User: The target is the molybdopterin synthase sulfur carrier subunit from Acidobacteriota.

Target sequence: MRVRVLCFGMLRDVLGAEFKLDLPSGSSVARVIERCEERAPQLSTMWPRIAVAVNQAYVSRETGLVDGDEVALLPPVSGGAVSIV

Starting nanobody, numbered sequentially: EVQLVESGGGLVQPGGSLRLSCAASGRTSSIKNMAWFRQAPGQEREFVAGIIWKISIKLYADSVRGRFTNSRDNSKNTLYLQMNSLRAEDTAVYYCAAIVTDLYSYGVDEDEYDYWGQGTLVTVSS

Computed backbone of the complex, before any changes:
């Protein structure tokens, strides 16, 4: 299956704004994170703090994906005065 | 071109509620982010609440989180701000703004915004 990854904030600068991943059928969000960690190992300490949204909803790492899903990676907003909800 | 028209401002007592509306028209399919900013007298304009339009992810200034709720009506291209538990420090002109140029921005910096409404005044006073 193929999913589209959308990178916000500093992830955009490191991984690019968006890209596609080919994943085994039945893969979860955790697989997407694993592939992103492989592309940018310098970000290893950041990944636990990244929020993930699929189909306009926050999801967990365990959430299953289907072909054509859009996976948004949302790091914390710098400066600390604004929250992603 | 995108046009933004705010409404719903007014006078309200502390602890009260107001609902602001921002109607978008024109090339609304190009909108990436919409947000509310506010400016009190003698202060710089500040981010209040925003939505990353295509994925409906919401952002709030810490000063309003838990009291203000952003929402949208896709059928009307309208952004709403429900303001509850209003305080005197919420008194300001509230502006609606839209980004059409930068994909995947959080939209928290006013310099990122391409289009602005004329503003609606909210006064919180006894």
């Amino acid at each position: 299956m193929r999913v589209r990854v959308l990178c916000f904030g500093m992830l955009r600068d490191v991984l690019g704004a968006e890209f596609k991943l080919d994943l085994p059928s039945g893969s979860s969000v955790a697989r997407v994170i694993e592939r992103c960690e492989e592309r940018a190992p310098q970000l290893s300490t950041m990944w636990p703090r990244i929020a993930v949204a699929v189909n306009q909803a926050y999801v967990s790492r365990e959430t299953g994906l289907v072909d054509g899903d859009e996976v948004a990676l949302l790091p914390p907003v710098s400066g600390g005065a604004v929250s992603i909800v | 071109e995108v046009q933004l028209v705010e409404s719903g401002g007014g006078l309200v007592q502390p602890g009260g509620s107001l609902r602001l509306s921002c109607a978008a028209s024109g090339r609304t399919s190009s909108i990436k982010n919409m947000a509310w900013f506010r400016q009190a007298p003698g202060q710089e304009r500040e981010f209040v609440a925003g939505i990353i339009w295509k994925i409906s992810i919401k952002l709030y200034a810490d000063s309003v989180r838990g009291r203000f709720t952003n929402s949208r009506d896709n059928s009307k291209n309208t952004l709403y701000l429900q303001m509850n538990s209003l305080r005197a420090e919420d008194t300001a002109v509230y502006y609606c703004a839209a980004i059409v140029t930068d994909l995947y921005s959080y939209g928290v910096d006013e310099d990122e915004y391409d289009y602005w409404g004329q503003g609606t005044l909210v006064t919180v006073s006894s």

Reply: All structures and binding effects here are computed predictions rather than laboratory measurements.

User: Tell me plainly whether Tyr106Trp helps or harms the nanobody's binding.

Reply: It harms predicted binding badly. Tyr106, in CDR3, lies against the target's Phe8, Gly9, Leu74, Val77 and Ile84 and hydrogen-bonds to the Pro75 backbone. The mutant cannot be placed reliably on the target, so its contacts are unknown, but tryptophan may be too bulky here. The starting design remains the parent sequence.

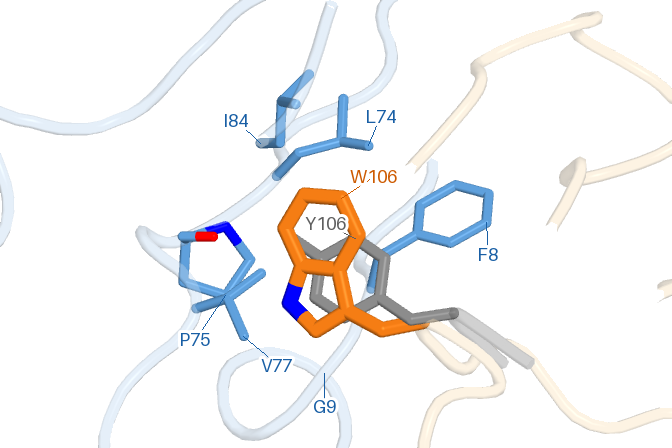
Tyr106Trp near target Phe8, Leu74 and Pro75, with the old side chain gray, the new one orange and target residues blue. Throughout, dashed lines are the polar contacts of just the one model drawn; some don't hold up in repeat predictions, and the text doesn't count them.

User: Is binding lost with Tyr104Phe?

Reply: No, it is predicted to be preserved. At this CDR3 position, either ring rests on the target's Leu6, Phe8, Ala17 and Glu18. Removing the hydroxyl loses a hydrogen bond to Glu18, which apparently contributes little. The parent sequence keeps tyrosine.

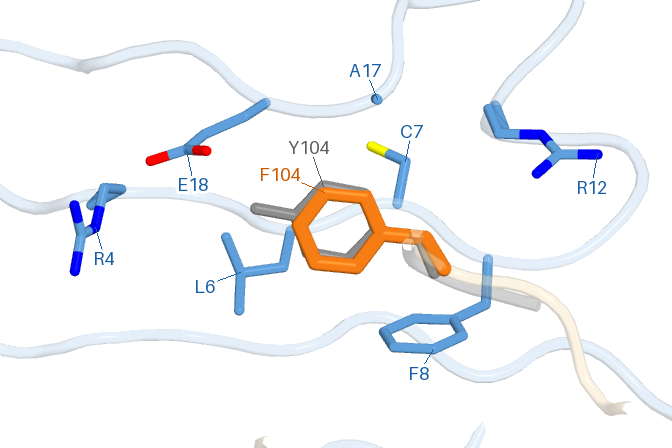
Tyr104Phe beside target Leu6, Phe8, Ala17 and Glu18.

User: Judge the Ile52Leu mutant: does binding to the target drop?

Reply: No, it holds steady in the prediction. Both isomers offer a greasy CDR2 side chain to the target's Phe8. Nearby contacts shuffle, with binder Ile55 reaching target Ala72 and Leu74 while binder Lys54 loses its backbone hydrogen bond to target Gln56. With no net gain, isoleucine stays.

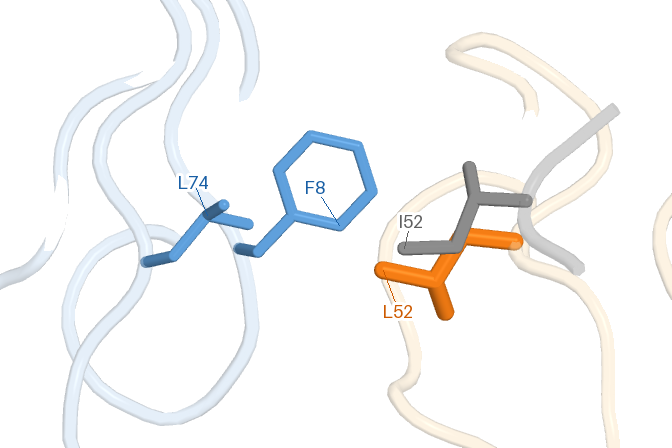
Ile52Leu with target Phe8 and Leu74.

User: What is the expected affinity change for Tyr104Asn?

Reply: An increase is predicted. Asparagine gives up the ring's contacts with target Leu6 and Glu18 but still touches Phe8. It hydrogen-bonds to the target backbone at Cys7 and Ala17, and its own backbone bonds to Arg12. A small amide probably suits these backbone groups better than a ring does. This mutant becomes the parent sequence.

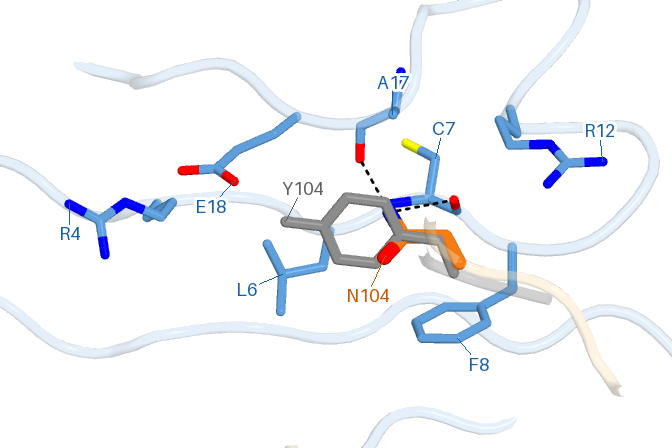
Tyr104Asn among target Cys7, Phe8, Arg12 and Ala17.

User: Could Ser105Val cost the binder some of its grip?

Reply: No, the modelled grip stays about as before. Serine and valine at this CDR3 position both only graze the target's Phe8 and Arg12, so the added carbons find little to bury. Binder Asn104 loses its backbone bond to Arg12 without evident cost. Serine is retained.

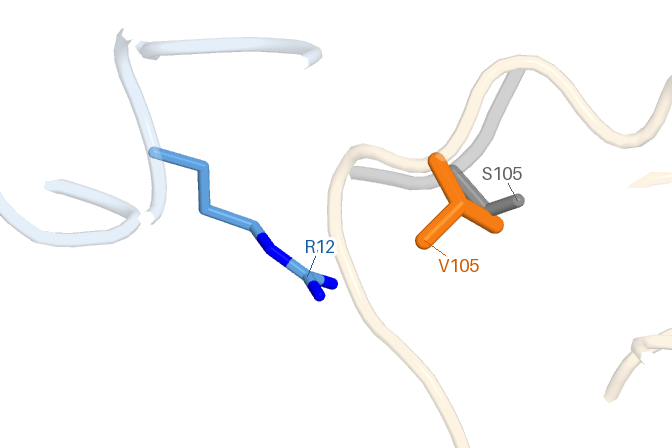
Ser105Val next to target Arg12.

User: Does Lys54Arg help or harm binding?

Reply: It helps, by prediction. Lys54, in CDR2, forms a salt bridge with the target's Glu70. Arginine keeps that bridge, adds one to Glu18 and leans on Leu6. Its longer reach and broad charged tip seem to let it span the glutamates, although the target's like-charged Arg4 remains close and binder Asn104 loses its bond to Arg12. Arg54 joins Asn104 in the parent sequence.

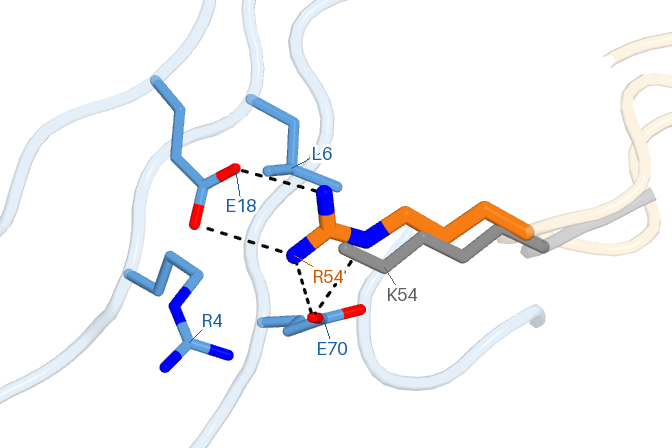
Lys54Arg with target Arg4, Leu6, Glu18 and Glu70.

User: Is binding lost with Arg54Tyr?

Reply: Yes, predicted binding declines sharply. Tyrosine contacts the target's Leu6, Phe8, Gln56 and Ala72 and hydrogen-bonds to Glu70, but it cannot form salt bridges. Binder Ile52 and Ile55 also come away from Phe8. The ring's new contacts apparently cannot repay the lost charge and disturbed packing, so arginine stays.

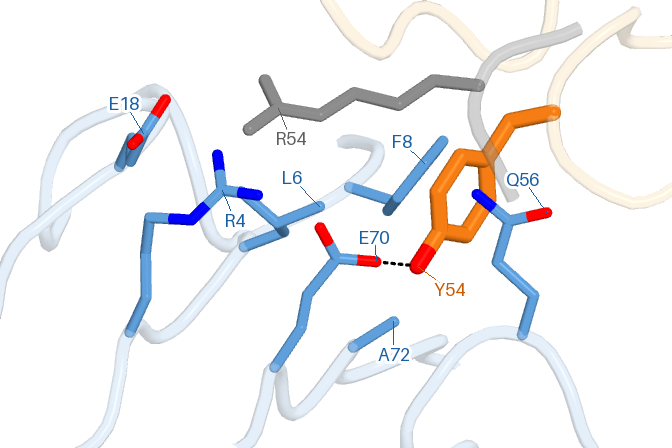
Arg54Tyr among target Leu6, Phe8, Glu18 and Glu70.

User: Judge Ser56Pro: does binding drop?

Reply: Yes, it drops in the prediction. Ser56, in CDR2, sits against the target's Gln56, whereas proline hardly reaches it. Proline also restricts the backbone and lacks an amide hydrogen, which may not suit this loop. The substitution is left out.

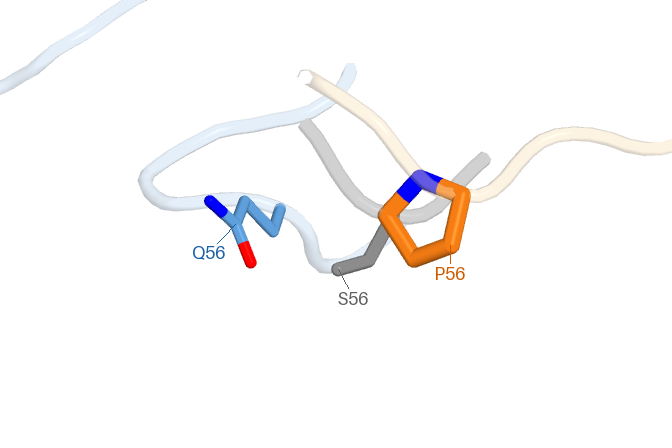
Ser56Pro beside target Gln56.

User: What affinity change is expected for Ser56Asn?

Reply: None to speak of is predicted. Asparagine maintains the contact with target Gln56, and binder Asn104 regains its backbone bond to target Arg12. Either small polar residue seems acceptable here, and the parent sequence keeps serine.

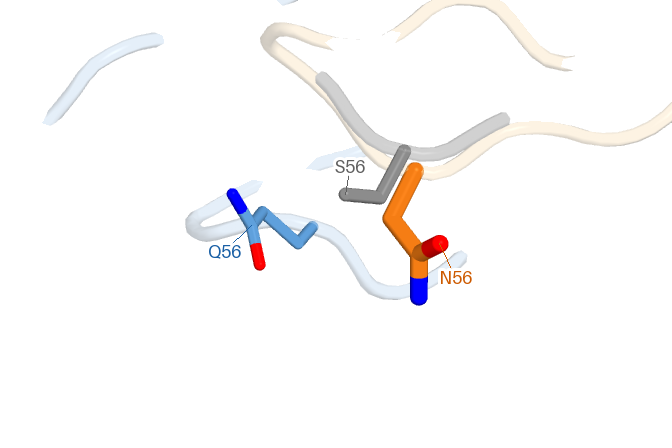
Ser56Asn beside target Gln56.

User: Could Tyr106Met loosen the binder's grip?

Reply: No, the predicted grip tightens. Methionine keeps tyrosine's contacts with target Phe8, Leu74, Pro75 and Val77, while giving up Gly9, Ile84 and the hydrogen bond to Pro75. Binder Asn104 gains a backbone-to-backbone bond with Gly9. A slim, flexible side chain may fit this hydrophobic patch better and let the loop settle, consistent with the poor result for tryptophan. Met106 enters the parent sequence.

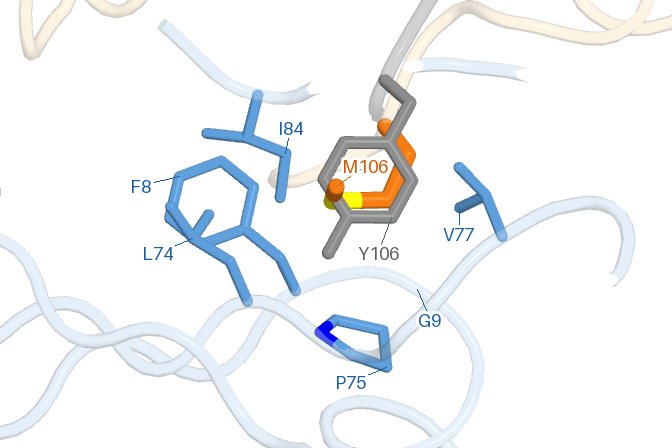
Tyr106Met against target Phe8, Leu74, Pro75 and Val77.

User: Tell me plainly whether Ile57Asn helps or harms.

Reply: It harms predicted binding greatly. Ile57, in CDR2, nestles against the target's Ala53 and Tyr58. Asparagine still touches Tyr58 and adds a hydrogen bond to it, but loses Ala53. That bond is probably poor compensation for placing a polar group on a largely nonpolar surface. Isoleucine stays.

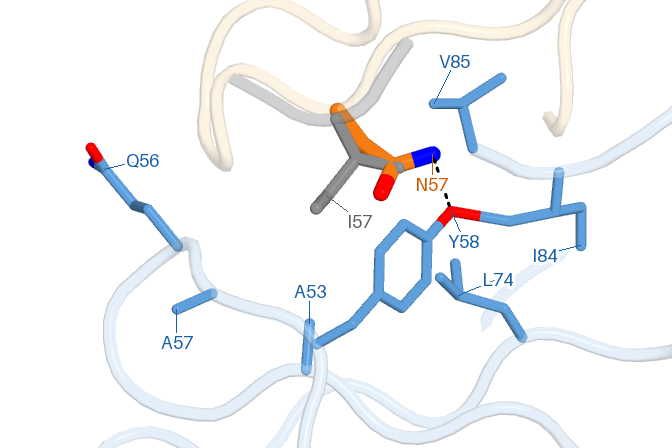
Ile57Asn near target Ala53, Tyr58 and Leu74.

User: Is binding lost with Asn104Val?

Reply: Yes, computed binding declines. Valine touches the target's Cys7, Phe8, Arg12 and Ala17 and keeps the backbone bond with Gly9, but its side chain cannot hydrogen-bond to Cys7 and Ala17. Target Arg12 also trades a bond to binder Leu103 for a salt bridge with binder Asp102. Asparagine's advantage thus seems to involve its amide as well as its size, and it is kept.

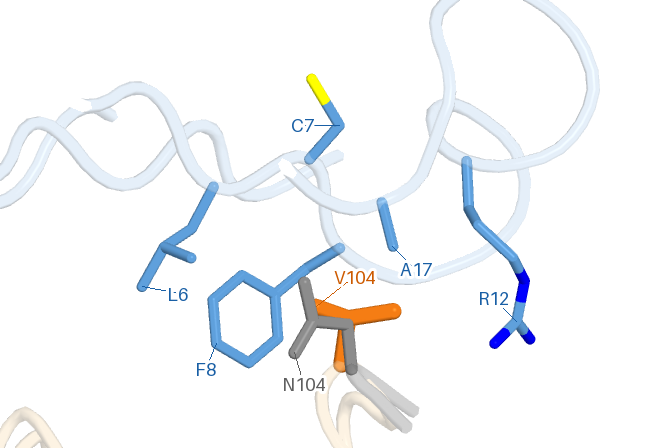
Asn104Val among target Cys7, Phe8, Arg12 and Ala17.

User: Judge the Lys58Met mutant: does binding drop?

Reply: No, it is predicted to hold steady. Binder Lys58, in CDR2, uses its backbone to hydrogen-bond with target Tyr58 and Val85. Methionine keeps the first bond and loses the second. The lysine's charge seems unimportant, but with nothing gained, the parent sequence is unchanged.

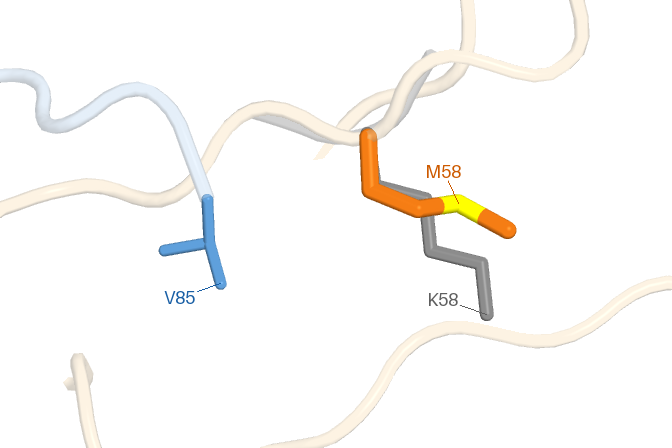
Lys58Met beside target Val85.

User: What is the expected affinity change for Ser105Ala?

Reply: Essentially none is predicted. In the current parent sequence, Ser105 hydrogen-bonds to target Arg12, while alanine only brushes Arg12 and Phe8. Binder Asp102 picks up a salt bridge with Arg12, perhaps offsetting the loss. Serine stays, though this position looks tolerant.

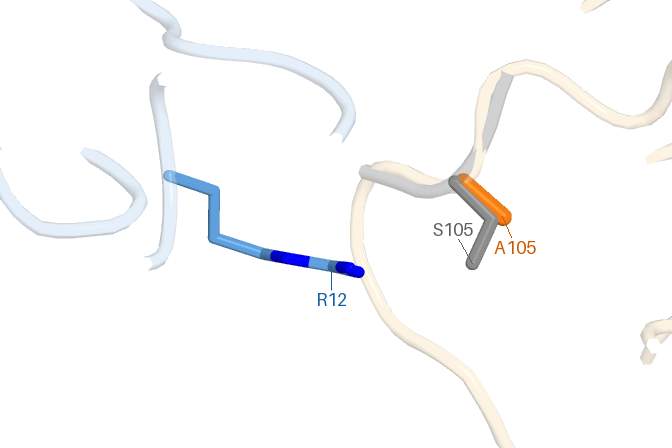
Ser105Ala next to target Arg12.

User: Could Ile55Ser cost the binder some grip?

Reply: Yes, the modelled grip loosens a great deal. Ile55, in CDR2, covers the target's Phe8 and Ala72, both on strands. Serine makes only glancing contact with Leu6, Phe8, Gln56 and Glu70, and is probably too small and polar to fill the space. Isoleucine is retained.

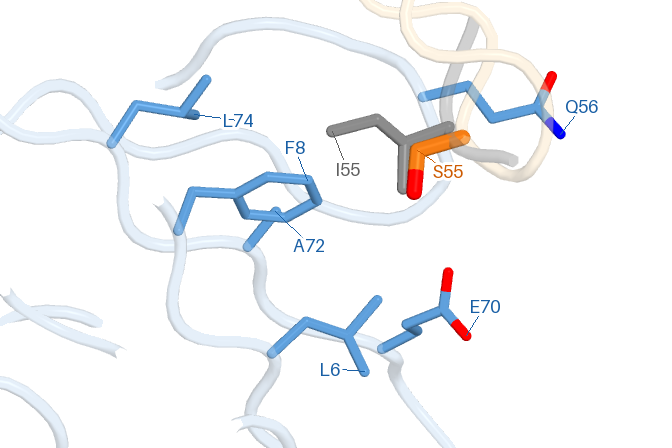
Ile55Ser near target Leu6, Phe8 and Ala72.

User: Does Ile57His help or harm?

Reply: It harms predicted binding, though less than asparagine does. Histidine likewise loses target Ala53 and hydrogen-bonds to Tyr58, but its ring lies against Leu74 as well as Tyr58. That extra packing may soften the cost of polarity. The parent sequence keeps isoleucine.

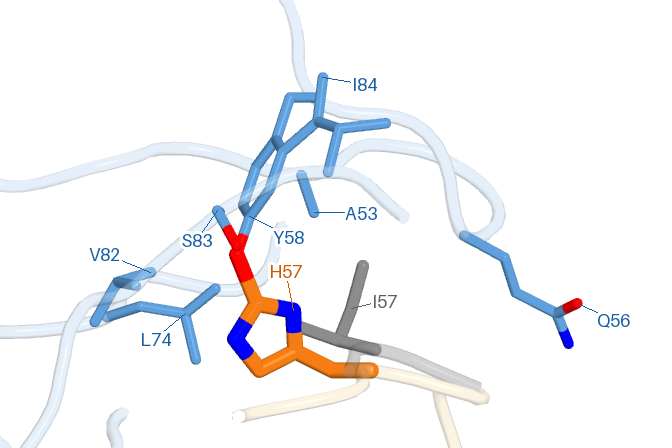
Ile57His with target Ala53, Tyr58 and Leu74.

User: Is binding lost with Arg54Trp?

Reply: Yes, predicted binding falls steeply. Tryptophan rests on target Phe8 but abandons Leu6 and the salt bridges to Glu18 and Glu70, while binder Ile55 loses target Ala72. As with tyrosine, a neutral ring appears to be a poor replacement for positive charge. Arginine stays.

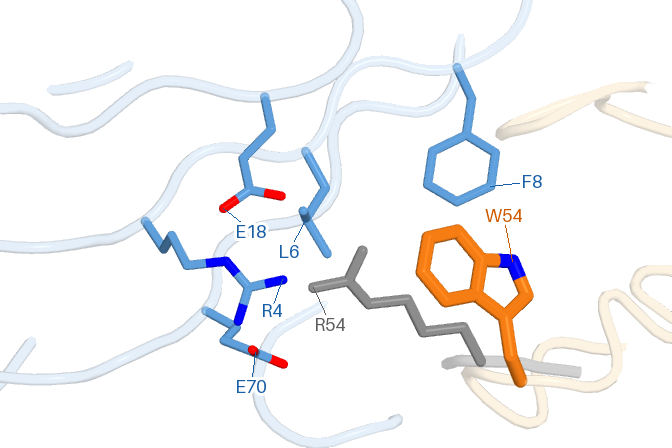
Arg54Trp among target Leu6, Phe8, Glu18 and Glu70.

User: Which design is best overall, and what does this target want from a binder?

Reply: The best is Lys54Arg/Tyr104Asn/Tyr106Met, predicted to bind far better than the starting nanobody, with a confidently modelled interface.

Final sequence: EVQLVESGGGLVQPGGSLRLSCAASGRTSSIKNMAWFRQAPGQEREFVAGIIWRISIKLYADSVRGRFTNSRDNSKNTLYLQMNSLRAEDTAVYYCAAIVTDLNSMGVDEDEYDYWGQGTLVTVSS

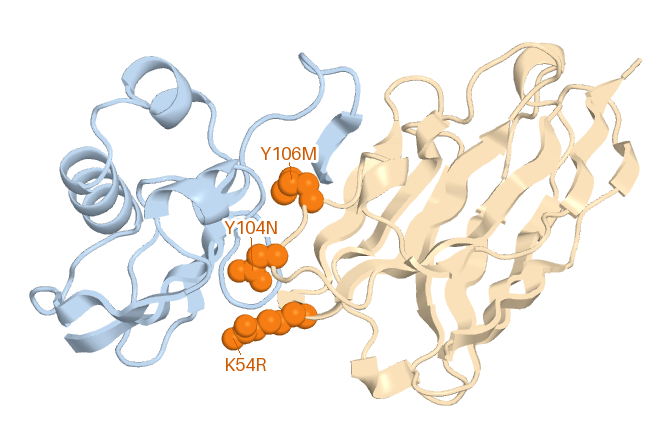
The final complex, with the target pale blue, the binder pale orange and the substituted side chains as orange spheres.

The predictions favor nonpolar side chains around the target's Phe8 and the neighboring hydrophobic surface. On the binder, that means isoleucine or leucine at 52, isoleucine at 55 over target Phe8 and Ala72, isoleucine at 57 against Ala53 and Tyr58, and flexible methionine at 106 against Phe8, Leu74, Pro75 and Val77.

They also favor well-matched polar partners: arginine at 54 for the target's Glu18 and Glu70, and asparagine at 104 for its backbone at Cys7 and Ala17. Binder Phe47, Leu59, Tyr60, Asp62 and Arg65 hold the target's tail from Ala81 to Val85, partly through backbone pairing, although no mutant tests them. Binder positions 58 and 105 tolerate the substitutions tried, and 56 accepts serine or asparagine.

The predictions argue against aromatic rings at 54, tryptophan at 106, proline at 56, valine at 104 and polar replacements at 55 or 57. An added hydrogen bond does not appear to make up for lost charge pairing or hydrophobic fit at these sites.